# Building an antibody interface around a phenylalanine of a DUF3850 protein

A phenylalanine on one of the target's strands sits among side chains from both the heavy and light chains of an antibody Fv. The target is a DUF3850 domain-containing protein from the Terrabacteria group, and the site also takes in other strand residues, a loop and part of a helix.

Target sequence: MVTHKIKILPEYFKAVAEGRKTFEIRNNDRNYREGDTVVLQEWDGQYTGFQITKQIGFVTDFEQKPGYVVFGLV

Starting design: VH: QVQLVQSGAEVKKPGASVKVSCKASGYTFTSNGIHWVRQAPGQGLEWMGYINPDTGTTKYNEKFKGKATMTSDTSASTAYMELSSLRSDDTAVYYCARGGDGPDPYFLYWGQGTTVTVSS VL: DIVMTQSPSTLSASVGDRVTITCKASQSIIVELAWYQQKPGKAPKLLISDASTLQSGVPSRFSGSGSGTEFTLTISSLQPDDFATYFCQQQNGESRTFGQGTKLEIK

Predicted starting complex, target first:
Amino acid sequence: MVTHKIKILPEYFKAVAEGRKTFEIRNNDRNYREGDTVVLQEWDGQYTGFQITKQIGFVTDFEQKPGYVVFGLV
Amino acid sequence: QVQLVQSGAEVKKPGASVKVSCKASGYTFTSNGIHWVRQAPGQGLEWMGYINPDTGTTKYNEKFKGKATMTSDTSASTAYMELSSLRSDDTAVYYCARGGDGPDPYFLYWGQGTTVTVSS
Amino acid sequence: DIVMTQSPSTLSASVGDRVTITCKASQSIIVELAWYQQKPGKAPKLLISDASTLQSGVPSRFSGSGSGTEFTLTISSLQPDDFATYFCQQQNGESRTFGQGTKLEIK
């Protein structure tokens, strides 16, 4: 079980907070795995001090550019 | 050493406005947001909102939209919160607060509080 | 908004006692919870972040535990300096809410 702390722009942060955005598309330089924890830290040129913690659901690289994955936020 | 020093106590009549200041020192003022939290007498804590001093961007608790206006002056390293159309139930201690270093969201640094009393 | 409910509202205890304060969230916040201590006339002081992480300079008799919806603050052996009001606080998304507080009084 790994916790990944990653930046997110305010528009996408709002969408996740409202439950409209339930996934992330990221370079898999952190080896995101189902069951891991992700902390989405709002960043607008600096950290705003707002964050959301989610669990990583299904992970796939299907039809993604090399090195990228899509993972669910649960 | 991070320090937040607030302006002194205020006594106001209903309908007036008040502007509370929060002077920051010990860090780069524009590197972290300033939050405002109120505590009515004998009550718990209530988050009011936030300002990014670098951009002027604000977030407000919906309850305080139209009541509170948050601003900052980077040349003075000071954040401000103005409360308008004061009512007796605006009587409270108002704190400014800052998260920890970097992305840390929890309020590690607090001002000493500013008591605003609204009485007819 | 996520409602935070603390129990008990008031707790009477003696120096040397072990005490536990509970905080319940209306929905899962995973570990997005802090505990603060507040003495009369003073600003709150952050004790614990992320449910269980003790802040630098906070005595080791304080500990936090829990995840999801139920969280506890434990003080293993009360000292005179520990009589205060304690608040939990969630920070999930764009808002923050505090529990109503637990006043810890000397018996």

Every structure and outcome here comes from computation, and none from measurement. Each candidate is ranked against the working design, meaning the best so far. Antibody residues are marked heavy or light and numbered sequentially along each chain; unmarked residues belong to the target.

## 1. Heavy T30N/P105Q

Heavy Thr30 hydrogen-bonds through its backbone to Gln46, and heavy Pro105 in CDR-H3 rests against Gln51. Is the predicted effect of T30N/P105Q on affinity positive, negative or null?

Prediction: Negative. The candidate cannot be placed reliably on the target. Losing proline may loosen the loop, but the effects of the two substitutions cannot be separated.

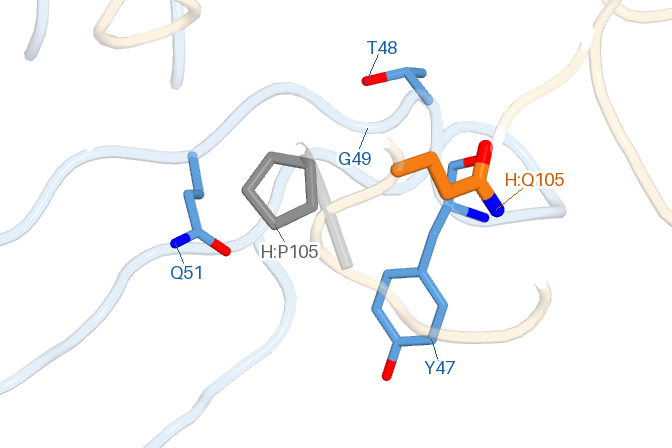
Heavy P105Q is shown with the old side chain gray, the new one orange, and target Tyr47, Thr48, Gly49 and Gln51 blue. The close-ups each come from a single predicted structure, whose polar contacts are dashed; the description keeps to bonds found in a majority of the models.

## 2. Heavy Y106F

Heavy Tyr106 in CDR-H3 has no lasting contact with the target. Would Y106F be expected to bind any differently from the working design?

Prediction: No, essentially no differently. Phenylalanine makes no steady contact either, so the hydroxyl seems dispensable. The working design keeps tyrosine.

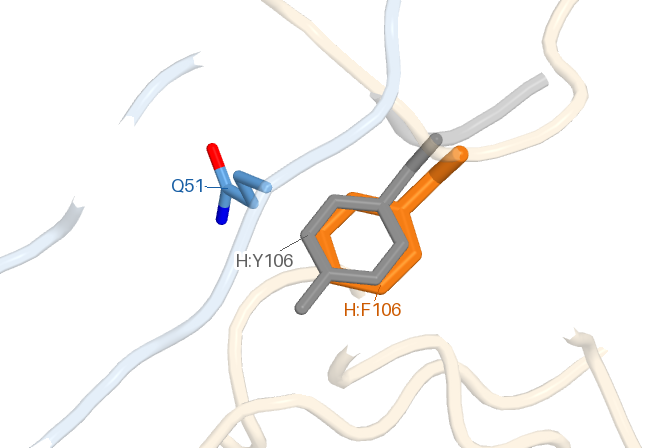
Heavy Y106F is shown with target Gln51.

## 3. Light G93I

Light Gly93 in CDR-L3 hydrogen-bonds to Gln51, backbone to backbone. Is the G93I candidate predicted to bind worse?

Prediction: Yes, worse. No dependable binding geometry emerges. Backbone pairing needs a close approach, which a branched side chain may obstruct.

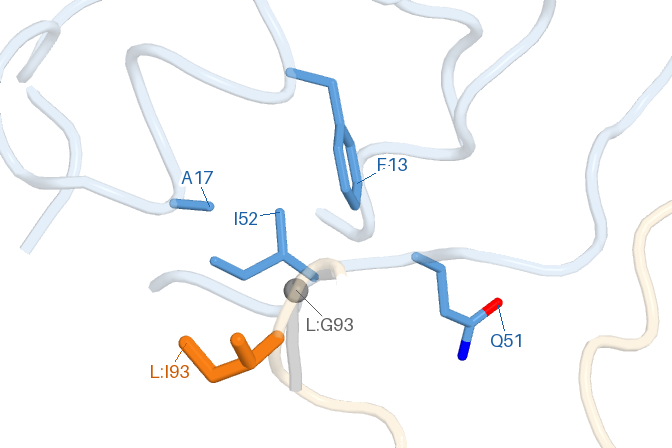
Light G93I is shown with target Phe13, Ala17, Gln51 and Ile52.

## 4. Heavy G33L

Heavy Gly33 in CDR-H1 makes no consistent target contact. Would you keep G33L or drop it?

Prediction: Drop it; computed binding suffers. The modelled complex is uncertain, and contacts do not explain the loss. Leucine might crowd neighbouring residues or reshape the loop.

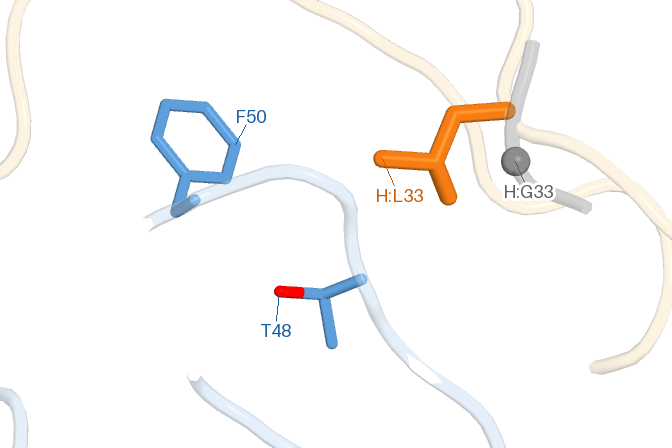
Heavy G33L is shown with target Thr48 and Phe50.

## 5. Heavy Y50T

Heavy Tyr50 in CDR-H2 lies against Thr48 and the target's central phenylalanine, Phe50. Is the modelled effect of Y50T on affinity positive, negative or null?

Prediction: Null, so tyrosine stays. Threonine still meets Phe50 but no longer reaches Thr48. A smaller, uncharged side chain apparently serves about as well as the ring.

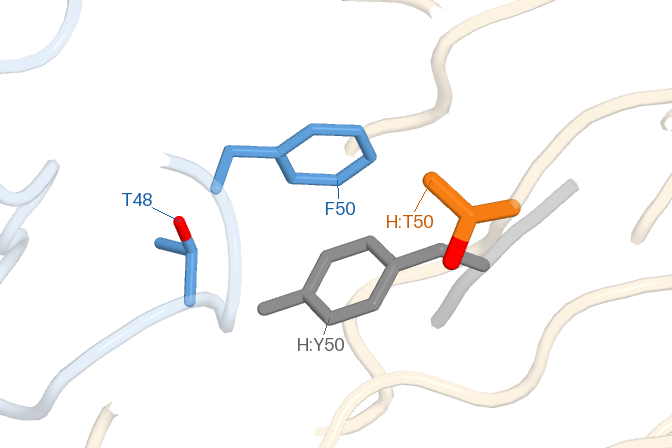
Heavy Y50T is shown with target Thr48 and Phe50.

## 6. Heavy K59I

Heavy Lys59 in CDR-H2 forms a salt bridge with Glu42 and leans on Phe50. Would K59I be predicted to bind any differently?

Prediction: Yes, more weakly. The antibody's placement becomes unreliable. Lysine offers both a hydrocarbon stem for the ring and a positive tip for the acid, and isoleucine's lack of charge is a plausible cause of the loss.

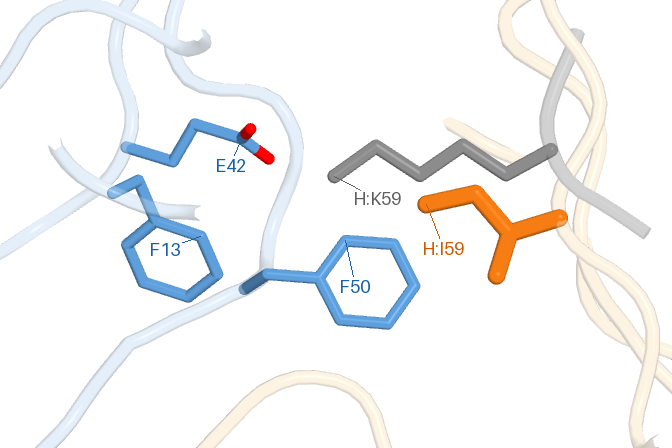
Heavy K59I is shown with target Phe13, Glu42 and Phe50.

## 7. Light I30F

Light Ile30 in CDR-L1 sits against the strand residues Thr53 and Lys54. Is the I30F candidate expected to bind worse?

Prediction: No, far better. Phenylalanine keeps those contacts and extends to Gln55. Its broad ring probably covers more of the strand, since even polar side chains offer carbon atoms for packing. Light I30F enters the working design.

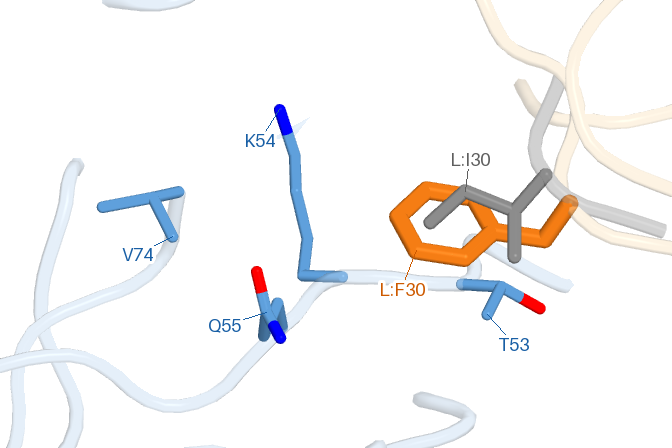
Light I30F is shown with target Thr53, Lys54, Gln55 and Val74.

## 8. Heavy T30Y/light Q91F

The backbone of heavy Thr30 bonds to Gln46, while light Gln91 in CDR-L3 only grazes Gln51. Would you keep heavy T30Y/light Q91F or drop it?

Prediction: Either way; modelled binding hardly shifts, and the working design stands. Tyrosine retains the backbone bond, which needs no particular side chain, and phenylalanine remains at the fringe of Gln51. Heavy Pro105 loses its packing with Gln51, as does light Glu32 with Thr53, at no evident net cost.

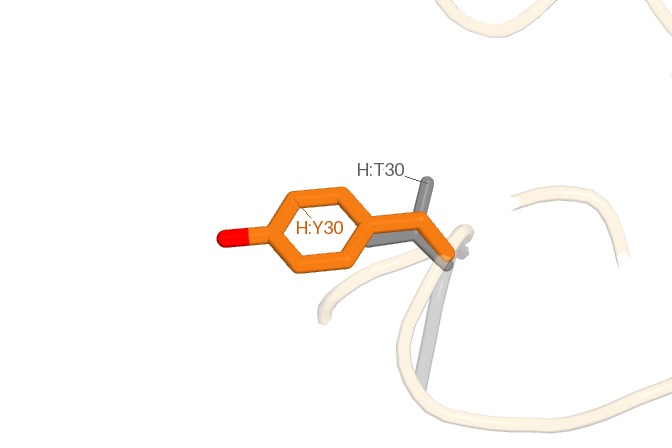
Heavy T30Y is shown with no target residue near enough to draw.

## 9. Heavy N52L

In the working design, heavy Asn52 in CDR-H2 hydrogen-bonds to Asp44 in the target's loop. Is the computed effect of N52L on affinity positive, negative or null?

Prediction: Strongly negative. No trustworthy arrangement of the complex is found. Leucine is similar in size but its side chain cannot hydrogen-bond, so it probably leaves the acid facing a greasy surface.

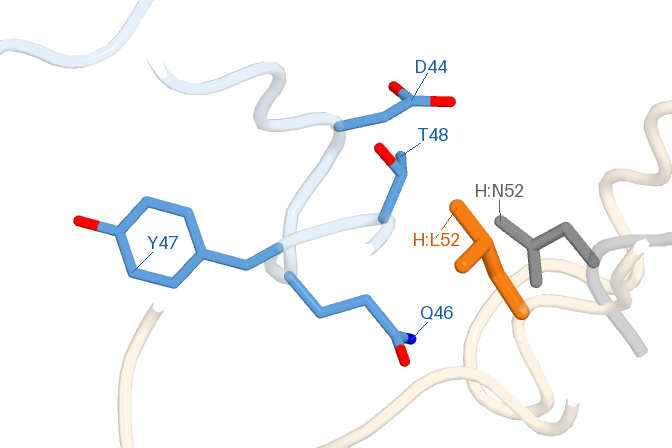
Heavy N52L is shown with target Asp44, Gln46, Tyr47 and Thr48.

## 10. Light F30L/R96Y

Light Phe30 covers Thr53, Lys54 and Gln55. Light Arg96 in CDR-L3 hydrogen-bonds to the Gly49 backbone and flanks Phe50. Would F30L/R96Y be expected to bind any differently?

Prediction: Yes, far more weakly. Leucine touches Thr37 and Thr53, while tyrosine keeps Phe50 but loses the Gly49 bond. Light Gln91 gains contact with Phe50 and a bond to the Gln51 backbone, but light Glu32 loses its Thr53 bond and its packing against Gln51 and Thr53. Either substitution, or both, could drive the decline.

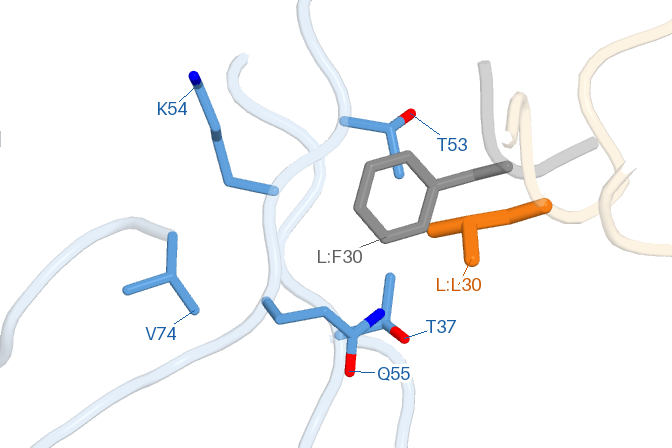
Light F30L is shown with target Thr37, Thr53, Lys54, Gln55 and Val74.

## 11. Light G93L

Light Gly93 pairs its backbone with that of Gln51. Is the G93L candidate predicted to bind worse?

Prediction: Yes, far worse. As with isoleucine, the bound position is unresolved. The two side chains branch at different points, so the likely problem is bulk itself, or a backbone shape that glycine adopts more easily.

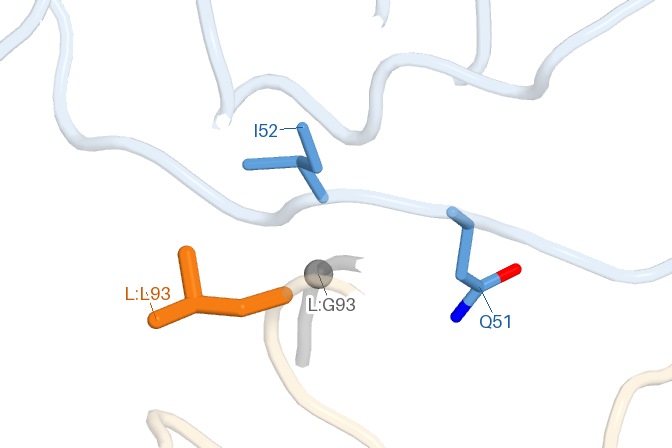
Light G93L is shown with target Gln51 and Ile52.

## 12. Heavy K59S/light Q91A

Heavy Lys59 engages Glu42 and Phe50, while light Gln91 just brushes Gln51. Would you keep heavy K59S/light Q91A or drop it?

Prediction: Drop it; expected binding suffers. Serine holds no steady contact, alanine stays marginal to Gln51, and light Glu32 loses its packing against Thr53. The missing salt bridge is a reasonable suspect given heavy K59I, though this pair alone cannot settle the matter.

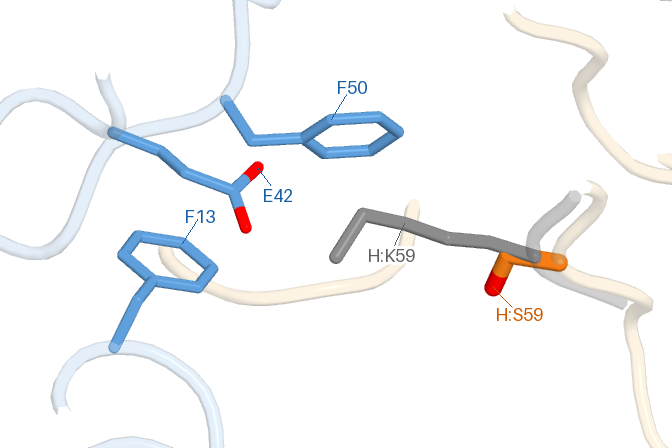
Heavy K59S is shown with target Phe13, Glu42 and Phe50.

## 13. Heavy Y50D

In the working design, heavy Tyr50 touches Phe50 and hydrogen-bonds to the Thr48 backbone. Is the predicted effect of Y50D on affinity positive, negative or null?

Prediction: Strongly negative. The candidate has no convincing placement. Because threonine is tolerated in candidate 5, losing the ring is unlikely to be the whole cause. Burying a negative charge beside Phe50 is the more probable cost.

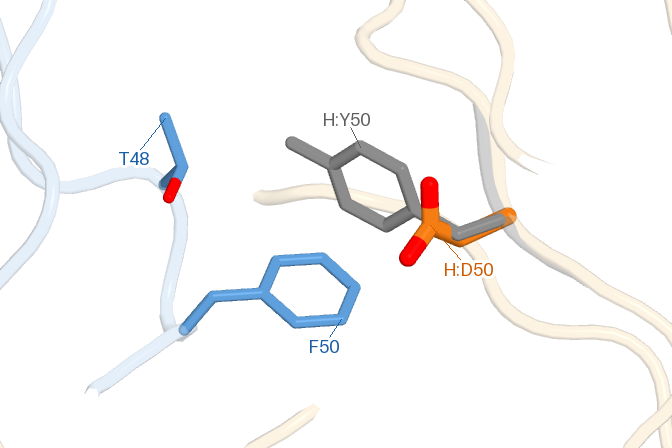
Heavy Y50D is laid onto the earlier design's pose, with target Thr48 and Phe50.

## 14. Light Q91A

Light Gln91 makes only glancing contact with Gln51. Would Q91A alone be expected to bind any differently from the working design?

Prediction: Yes, more strongly, and it is carried forward. Alanine scarcely reaches Gln51, and light Glu32 loses its packing against Thr53, so contacts do not explain the gain. A small side chain may let CDR-L3 settle better. The result also points to heavy K59S as the harmful part of candidate 12.

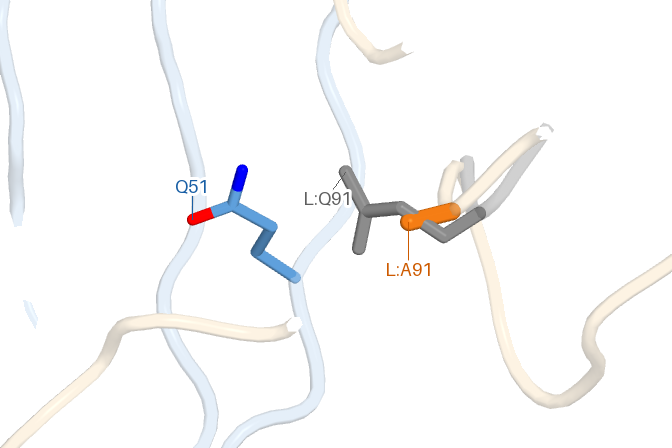
Light Q91A is shown with target Gln51.

## 15. Heavy P103T

Heavy Pro103 in CDR-H3 nestles against Gln41 and Tyr47. Is the P103T candidate predicted to bind worse?

Prediction: Yes, far worse. Threonine keeps the same partners, but heavy Pro105 loses its contact with Gln51. Proline restricts the backbone, so it may hold the loop in a shape that positions its neighbours.

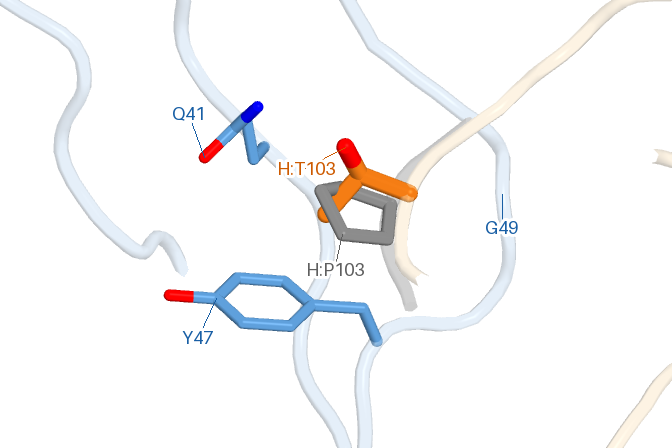
Heavy P103T is shown with target Gln41, Tyr47 and Gly49.

## 16. Heavy D104F/light E32N

Heavy Asp104 in CDR-H3 skims Gly49. Light Glu32 in CDR-L1 hydrogen-bonds to Gln51 and Thr53 and also lies against Gln51. Would you keep heavy D104F/light E32N or drop it?

Prediction: Keep it; computed binding improves. Phenylalanine likewise only skims Gly49, and asparagine preserves the hydrogen bonds without the packing. Contacts offer no clear explanation. Shedding negative charge may help at a site bearing several acids, but neither substitution can be credited alone. Both join the working design.

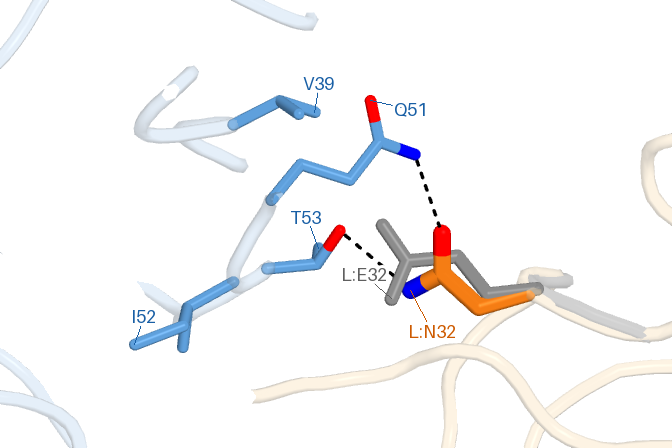
Light E32N is shown with target Val39, Gln51, Ile52 and Thr53.

## The resulting design

Candidate 16 is the best overall, carrying heavy D104F and light I30F/E32N/Q91A. It is predicted to bind far better than the start, and its interface is modelled with confidence.

Final design: VH: QVQLVQSGAEVKKPGASVKVSCKASGYTFTSNGIHWVRQAPGQGLEWMGYINPDTGTTKYNEKFKGKATMTSDTSASTAYMELSSLRSDDTAVYYCARGGDGPFPYFLYWGQGTTVTVSS VL: DIVMTQSPSTLSASVGDRVTITCKASQSIFVNLAWYQQKPGKAPKLLISDASTLQSGVPSRFSGSGSGTEFTLTISSLQPDDFATYFCQQANGESRTFGQGTKLEIK

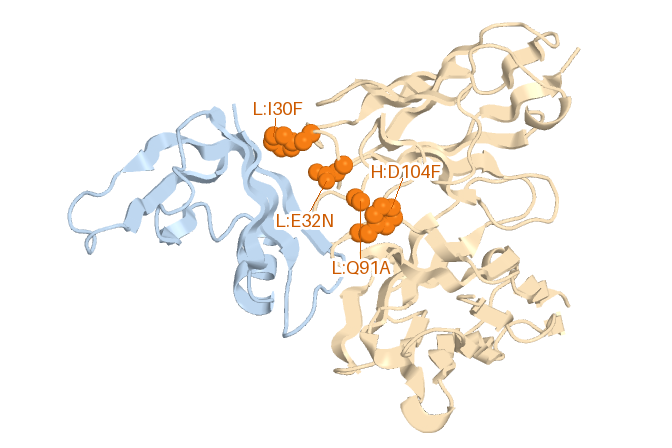
The whole final complex is shown with the target pale blue, the antibody pale orange, and side chains that differ from the start as orange spheres.

## What does this target want from a binder?

The predictions favor enclosing Phe50, here with heavy His35, Trp47, Tyr50 and Lys59 together with light Arg96. The long, positive side chains also make polar contacts, lysine with Glu42 and arginine with the Gly49 backbone, although the arginine is never changed alone. Heavy position 50 accepts tyrosine or threonine.

Along the strand from Gln51 to Gln55, they favor an aromatic ring at light 30, a small side chain at light 91 and glycine at light 93. In the final model, light Phe30 covers Thr53 and Lys54, light Asn32 hydrogen-bonds to Gln51 and Thr53, and light Asn92 touches Ile52 and bonds to the Thr53 backbone. Near the target's loop, they favor a hydrogen-bonding asparagine at heavy 52 and proline at heavy 103. Uncharged residues at heavy 104 and light 32 are favored as a pair.

The predictions argue against bulk at light 93 or heavy 33, an acid at heavy 50, a nonpolar replacement at heavy 52, and giving up either the lysine at heavy 59 or the proline at heavy 103.